Swap by swap through a nanobody against a YciI family protein

The target is a YciI family protein from Telluribacter, or possibly one domain of it.

Target sequence: MLYVIHAYDYTDEQALQRRLEVRPQHLETVRQLKADGHFVIGGALLSPDDQMIGSMMVVDFADETSLRQWLDHDPYVQGRVWEKIDVKPFREAKV

Starting nanobody, numbered sequentially along the chain: DVQLQASGGGSVQAGGSLRLSCVASQNILDRYVMGWYRQVPGSQRERVALIFKGSSDYAGSVEGRFTISRDNAKNSIYLQMNNLKPEDSAVYYCRARYKDSYWGQGTQVTVSS

In silico complex, binder last:
Amino acid sequence: MLYVIHAYDYTDEQALQRRLEVRPQHLETVRQLKADGHFVIGGALLSPDDQMIGSMMVVDFADETSLRQWLDHDPYVQGRVWEKIDVKPFREAKV
Amino acid sequence: DVQLQASGGGSVQAGGSLRLSCVASQNILDRYVMGWYRQVPGSQRERVALIFKGSSDYAGSVEGRFTISRDNAKNSIYLQMNNLKPEDSAVYYCRARYKDSYWGQGTQVTVSS
């Protein structure tokens, strides 16, 4: 099952520092997700002035429970980078 | 107020290298996200690279060719630019970001075919 994830960062004065500090660990978990065949596409959401303000990912998991369990261990969750995480089932349009 | 002094621009042939430097007037590297941006006439400034402590981030167009680094003792950041292409030609700016944002004056990089 595909899921689309929209994650939005905290907006406090140190939010960007926290994202940058834990980003290597986050990217490693995403690389492992890709190697296991669970990652379709993802990256940083940007403000109009090119500041990182969140993340988007499309991932393949058996169900939302297994996805939520994986997310709980993401360095951006544990490191207080992501404040809000929205998860929706997703179907790719065939074009 | 923080002042940033960028230097190291110049002209090189495609495939060449340059190293940019940015010196901060105060000891800010452990508090501010430091970075390099570039601008061609008629365009907005685009992010090239960011550094905070031991973590770096790069625009996709420069990843693998450019390296950002810092020397906290000298209040400085650097941009090593290798395998330069004509499309890397721009004015390069350093920036310090926290609650506020400080910009250095630009340094011109020109890459000829």

None of these binders has been made or tested, and all structures and binding effects are predictions.

1. The first variant swaps R to Y at position 95 and Y to P at position 98, both in CDR3. In silico, its affinity is about level with the starting design's. The start has no reliable docking pose, whereas here Y95 hydrogen-bonds to target Q51 and P98 rests against target E13 and Q17. These contacts bring no clear advantage, so the start remains the parent sequence.

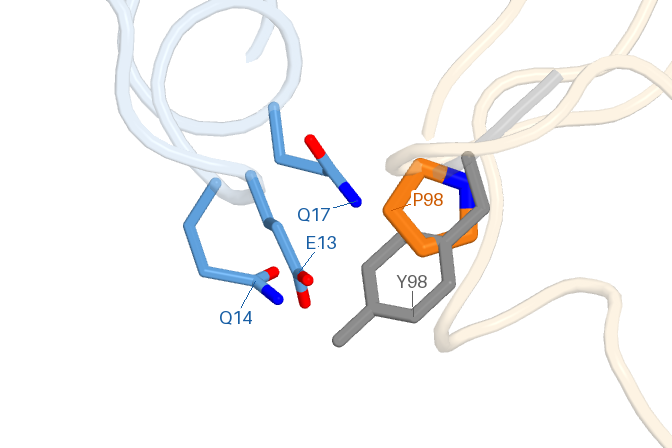
Y to P at position 98 near target E13, Q14 and Q17, with the old side chain gray, the new one orange and target residues blue. Each close-up shows one of several predicted models, with close polar atoms joined by dashes; the text follows the consensus of the predictions, so the two can differ.

2. When we introduce R to Q at position 31 in CDR1, with L to H at 50 and D to N at 57 in CDR2, predicted binding weakens. Neither sequence docks convincingly, so there are no contacts to explain why.

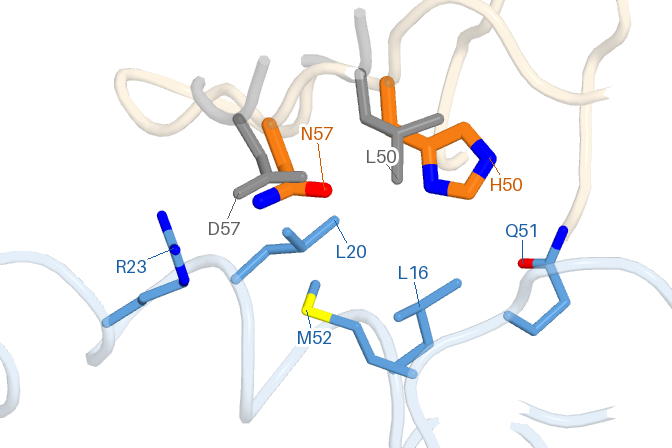
D to N at 57 and L to H at 50, with target L16, L20, R23, Q51 and M52.

3. In CDR2, S to G at position 55 with D to N at 57 is a predicted setback. Glycine can loosen a loop and asparagine removes a charge, but without a trustworthy pose we cannot blame either.

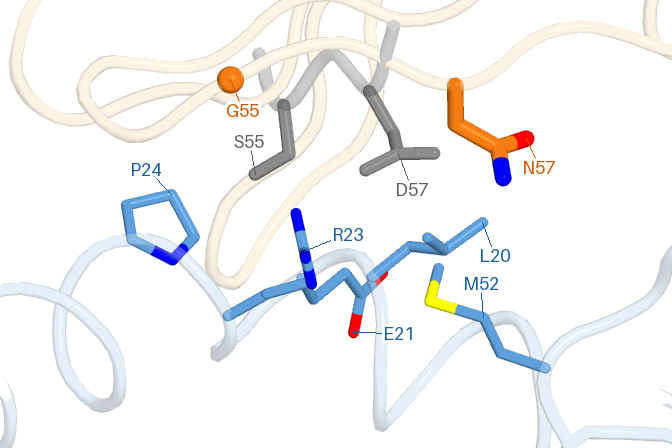
D to N at 57 and S to G at 55, with target L20, E21, R23, P24 and M52.

4. Pairing S to T at position 55 with Y to W at 98 gives a loss in predicted affinity. Both swaps add bulk while keeping similar chemistry, and the placement stays too uncertain to interpret.

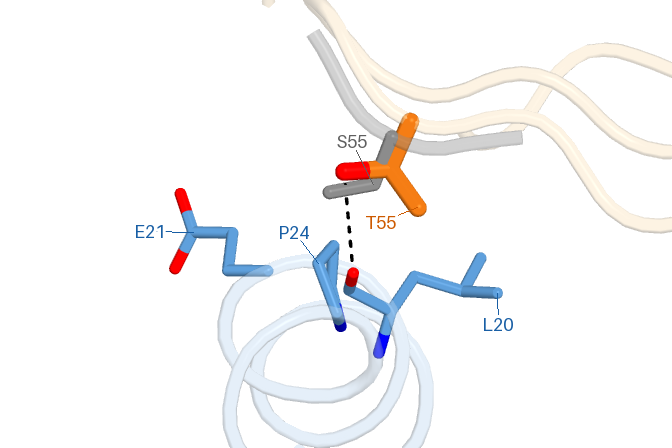
S to T at 55, with target L20, E21 and P24.

5. With A to R at position 59 in CDR2, computed affinity improves. The binder now settles into a credible pose, where R59 forms a salt bridge with target D50. Alanine offers nothing to this acidic loop, so the long, positive side chain plausibly supplies an anchor. This becomes the parent sequence.

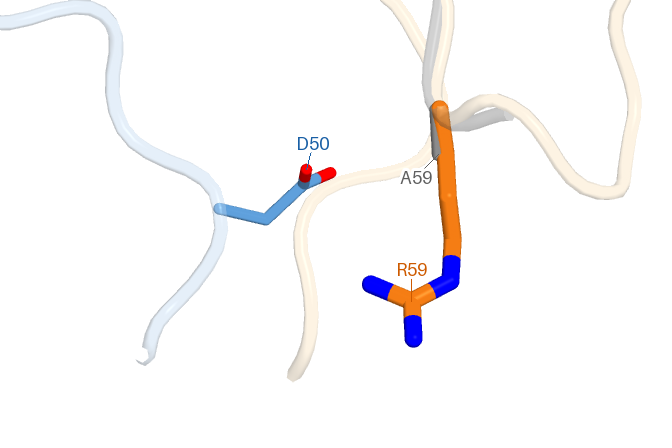
A to R at 59 beside target D50, with the old binder laid onto the new pose.

6. When F to N at position 52 in CDR2 joins R to E at 97 and K to R at 99 in CDR3, predicted binding falls sharply. In the parent sequence, F52 lies across target Q17, L20 and E21, R97 grazes target L16, and K99 leans on target Q14. The variant no longer docks reliably. Losing the aromatic face or putting a negative charge near an acidic surface could each be responsible.

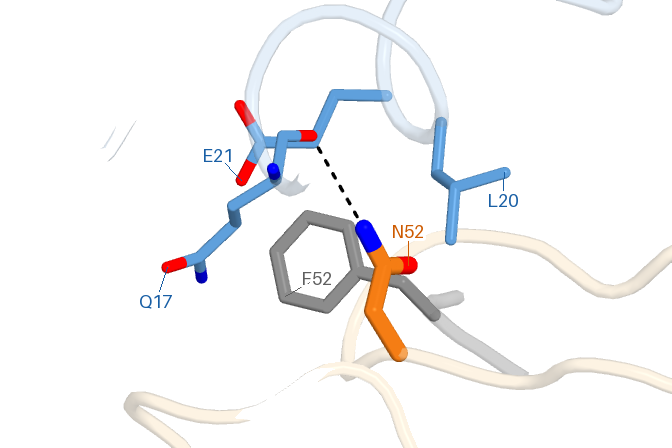
F to N at 52, with target Q17, L20 and E21.

7. Introduced alone, L to I at position 50 is neutral for predicted binding. Both side chains nestle against target L16 and L20, so this hydrophobic patch seems to accept either shape. The parent sequence keeps its leucine.

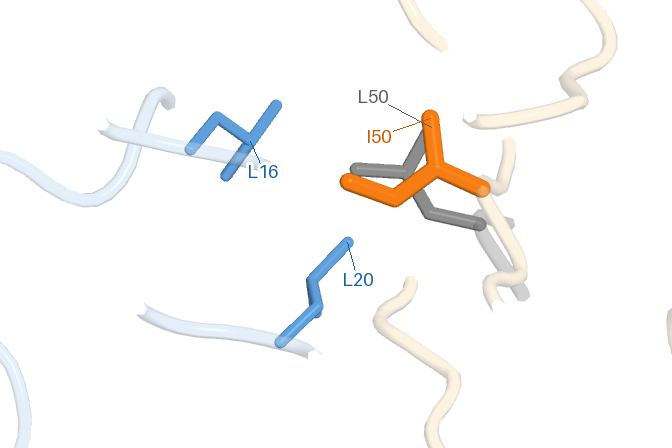
L to I at 50, with target L16 and L20.

8. Combining S to G at position 55 with Y to D at 98 gives a large predicted loss. The parent's S55 hydrogen-bonds to the backbone of target L20 and fits against L20 and P24, while its Y98 touches target Q17. Both side chains are replaced and the pose becomes uncertain, leaving their shares of the damage unresolved.

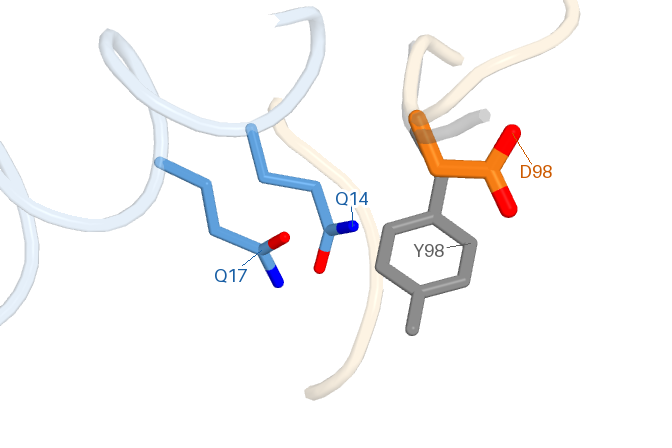
Y to D at 98 near target Q14 and Q17, with the variant laid onto the earlier design's pose.

9. With F to Y at position 52 and S to G at 55, modelled affinity drops steeply. Tyrosine keeps the ring that covers target Q17, L20 and E21, but glycine again removes the serine hydroxyl, and no dependable pose remains. This pairing cannot tell us whether tyrosine itself is tolerated.

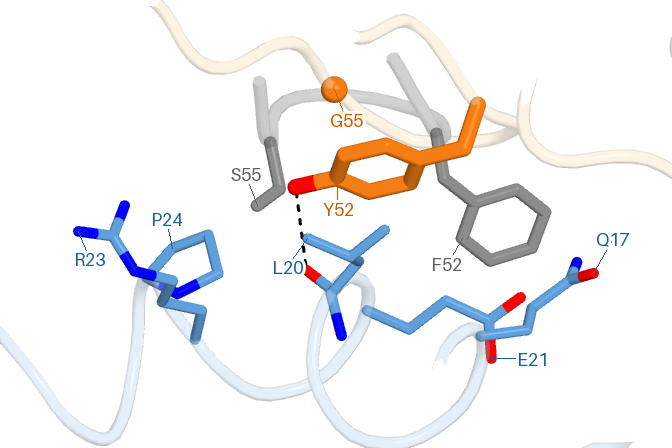
F to Y at 52 and S to G at 55, with target Q17, L20, E21, R23 and P24.

10. When K to A at position 99 is introduced, predicted binding weakens. The lysine lies along target Q14, whereas alanine only brushes target E13. The shorter side chain probably gives up useful surface, and perhaps some attraction to the nearby glutamate.

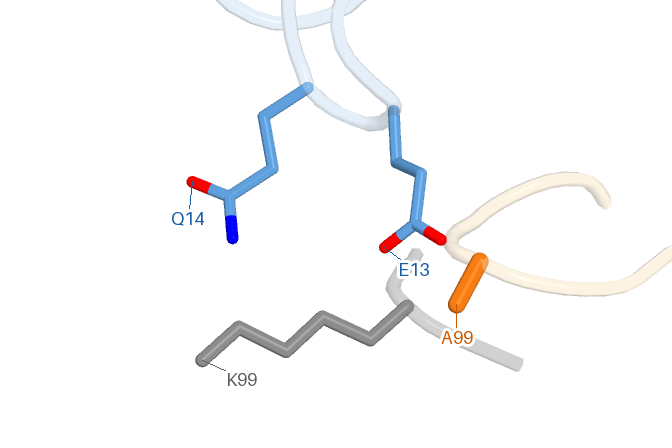
K to A at 99, with target E13 and Q14.

11. On its own, D to W at position 57 is a major predicted setback. The aspartate sits against target M52, and tryptophan leaves the binder without a convincing placement. A methionine neighbor might seem to invite a hydrophobic ring, but there is probably too little room for one this large.

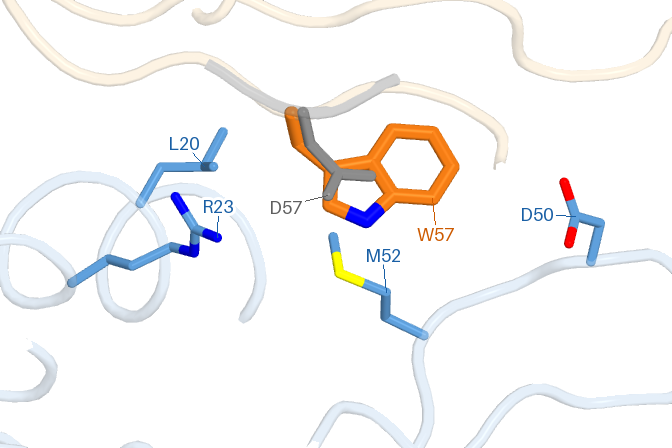
D to W at 57, with target L20, R23, D50 and M52.

12. The variant with D to W at position 57, R to K at 59 and Y to T at 98 shows a predicted loss. The parent's contacts from these positions, to target M52, D50 and Q17 respectively, give way to an uncertain pose. Tryptophan is harmful alone, so we learn little about the other swaps, and nothing in the contacts explains why this decline is milder.

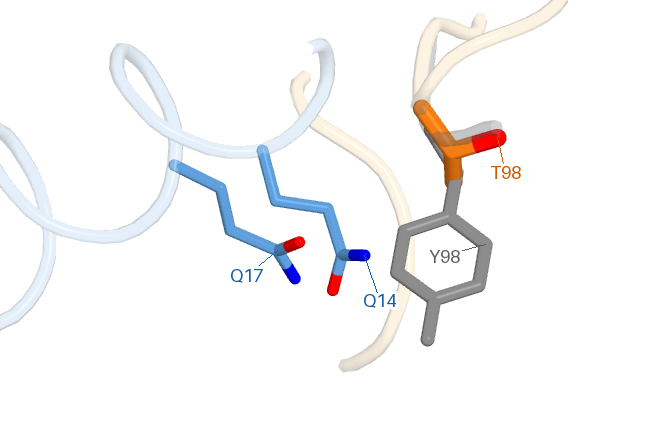
Y to T at 98 near target Q14 and Q17, with the variant laid onto the earlier design's pose.

13. In CDR1, R to Y at position 31 with V to M at 33 raises computed affinity greatly. Position 31 keeps its backbone hydrogen bond to target Q17. Valine at 33 touches target Q17 and L20, and the longer methionine also reaches L16. Elsewhere, framework R47 gains a hydrogen bond to the backbone of target D49, while R59 loses its salt bridge and Y98 its contact with target Q17. Fuller coverage of the leucine patch is a reasonable explanation, although neither swap is tested alone. Both enter the parent sequence.

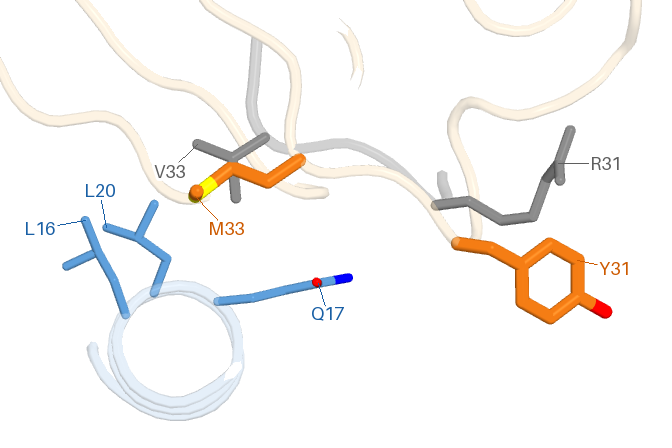
V to M at 33 and R to Y at 31, with target L16, Q17 and L20.

14. When K to R at position 53 in CDR2, R to A at 59 and K to R at 99 come in together, predicted binding is much weaker. Position 53 keeps its salt bridge to target E21. The parent's R59 only skims target D49 and D50, and alanine still skims D50, while R99 holds target Q14 more loosely than lysine does. R47, though unchanged, loses its hold on target D49 and Q51. R59 may help seat the binder on that loop even without a salt bridge, but the other swaps could also contribute.

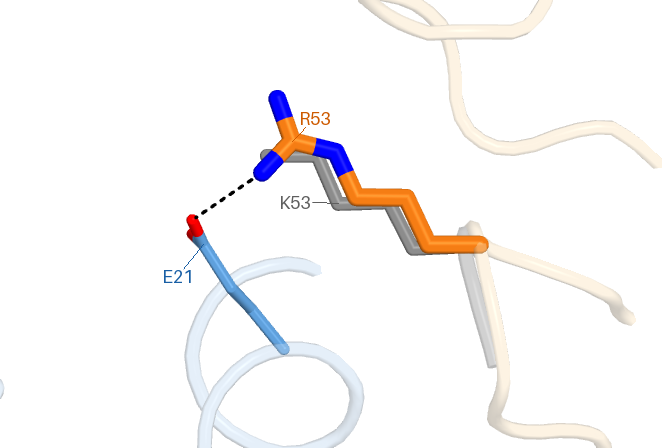
K to R at 53, with target E21.

15. In CDR2, S to W at position 55 with S to Q at 56 is a severe predicted setback. In the parent sequence, S55 hydrogen-bonds to the backbone of target L20, and the S56 backbone bonds to target R23. The variant has no reliable pose, which suggests that the loop runs too close to the target helix for this much bulk.

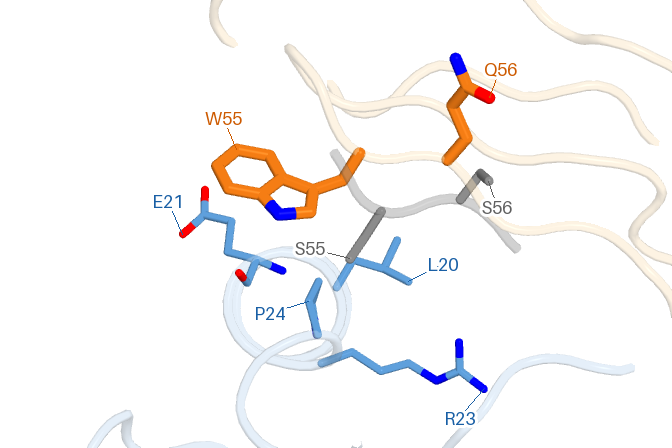
S to W at 55 and S to Q at 56, with target L20, E21, R23 and P24.

16. S to G at position 55, now alone, gives a large loss in predicted affinity. The hydrogen bond and close fit to target L20 go, along with any dependable pose. Small size is evidently not enough: the serine probably provides both a well-placed hydroxyl and some restraint on the loop. This swap may also account for much of the decline in variants 8 and 9.

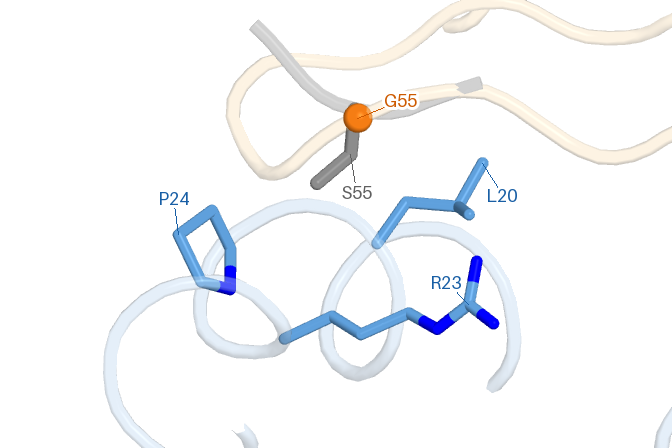
S to G at 55 near target L20, R23 and P24, with the variant laid onto the earlier design's pose.

17. In silico, R to H at position 97 is on par with the parent sequence. Histidine keeps arginine's hydrogen bond to the backbone of target E13 and adds one to its side chain. The Y98 backbone gains a bond to target Q14, while K99 loses contact with it. These changes may roughly cancel, and the swap is not kept.

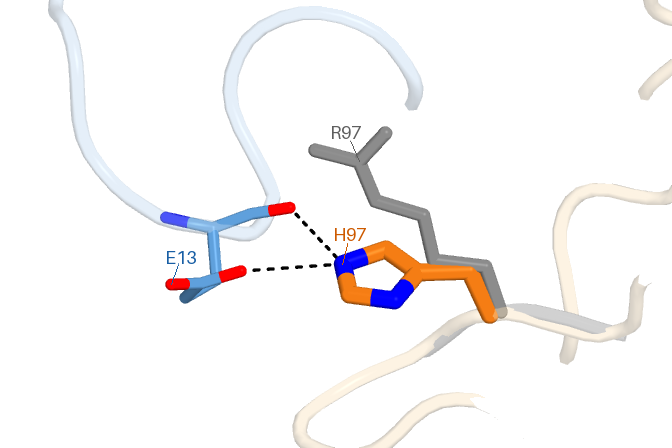
R to H at 97, with target E13.

18. When L to I at position 50, Y to T at 58 in CDR2 and R to H at 97 are combined, predicted binding improves. Leucine in this parent touches only target L16, while isoleucine reaches L20 too. H97 bonds to both backbone and side chain of target E13 and presses against it. Position 58 scarcely meets target D50 either way. R59 gains a hydrogen bond to the backbone of target D49, and Y98 again replaces K99 at target Q14. The isoleucine and histidine were each neutral alone, the former in an earlier parent, so the gain may come from threonine or from the combination. All three are kept.

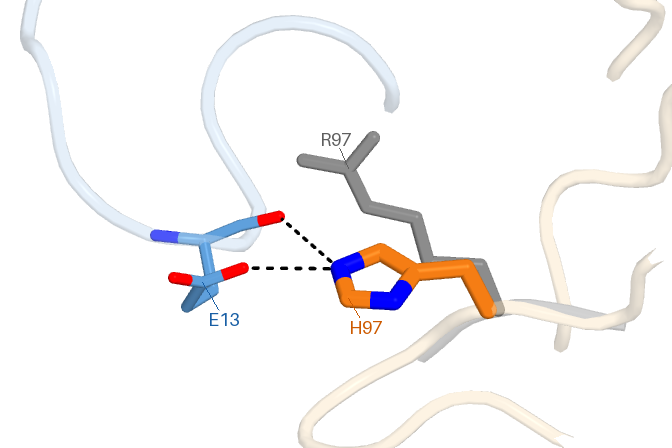
R to H at 97 in the combined variant, with target E13.

That variant is the best of the run, with a confidently modelled interface and predicted binding far better than the start's. It carries Y31, M33, I50, T58, R59 and H97.

Final sequence: DVQLQASGGGSVQAGGSLRLSCVASQNILDYYMMGWYRQVPGSQRERVAIIFKGSSDTRGSVEGRFTISRDNAKNSIYLQMNNLKPEDSAVYYCRAHYKDSYWGQGTQVTVSS

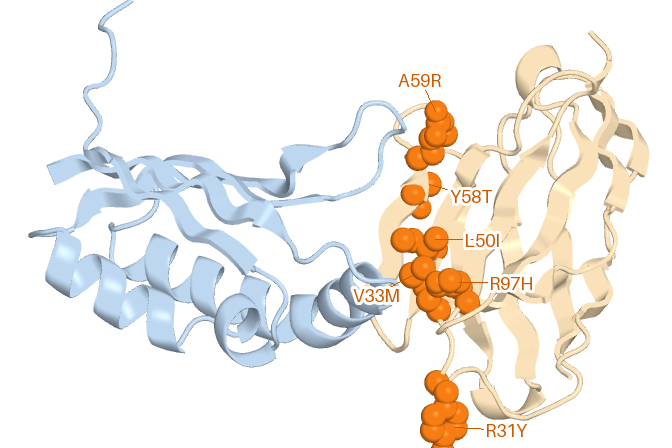
The final complex, with the target pale blue, the binder pale orange and side chains that differ from the start as orange spheres.

The predictions favor a binder that covers the target's helical L16 and L20 with hydrophobic side chains: methionine at 33, isoleucine or leucine at 50, and phenylalanine at 52. Around this patch, they favor serine at 55 for the backbone of target L20, a positive residue at 53 for target E21, and a hydrogen-bonding histidine or arginine at 97 for target E13. Binder positions 31, 56 and 98 use their backbones to hold target Q17, R23 and Q14. The target's D49 to Q51 loop is best met by arginines at 47 and 59, supported by the backbone of binder G60.

The clearest things to avoid are glycine at 55 and tryptophan at 57, with alanine at 99 a lesser penalty in an earlier parent. Extra bulk at 55 and 56, asparagine at 52 and acidic residues at 97 or 98 also look unfavorable in the predictions, though they appear only alongside other swaps.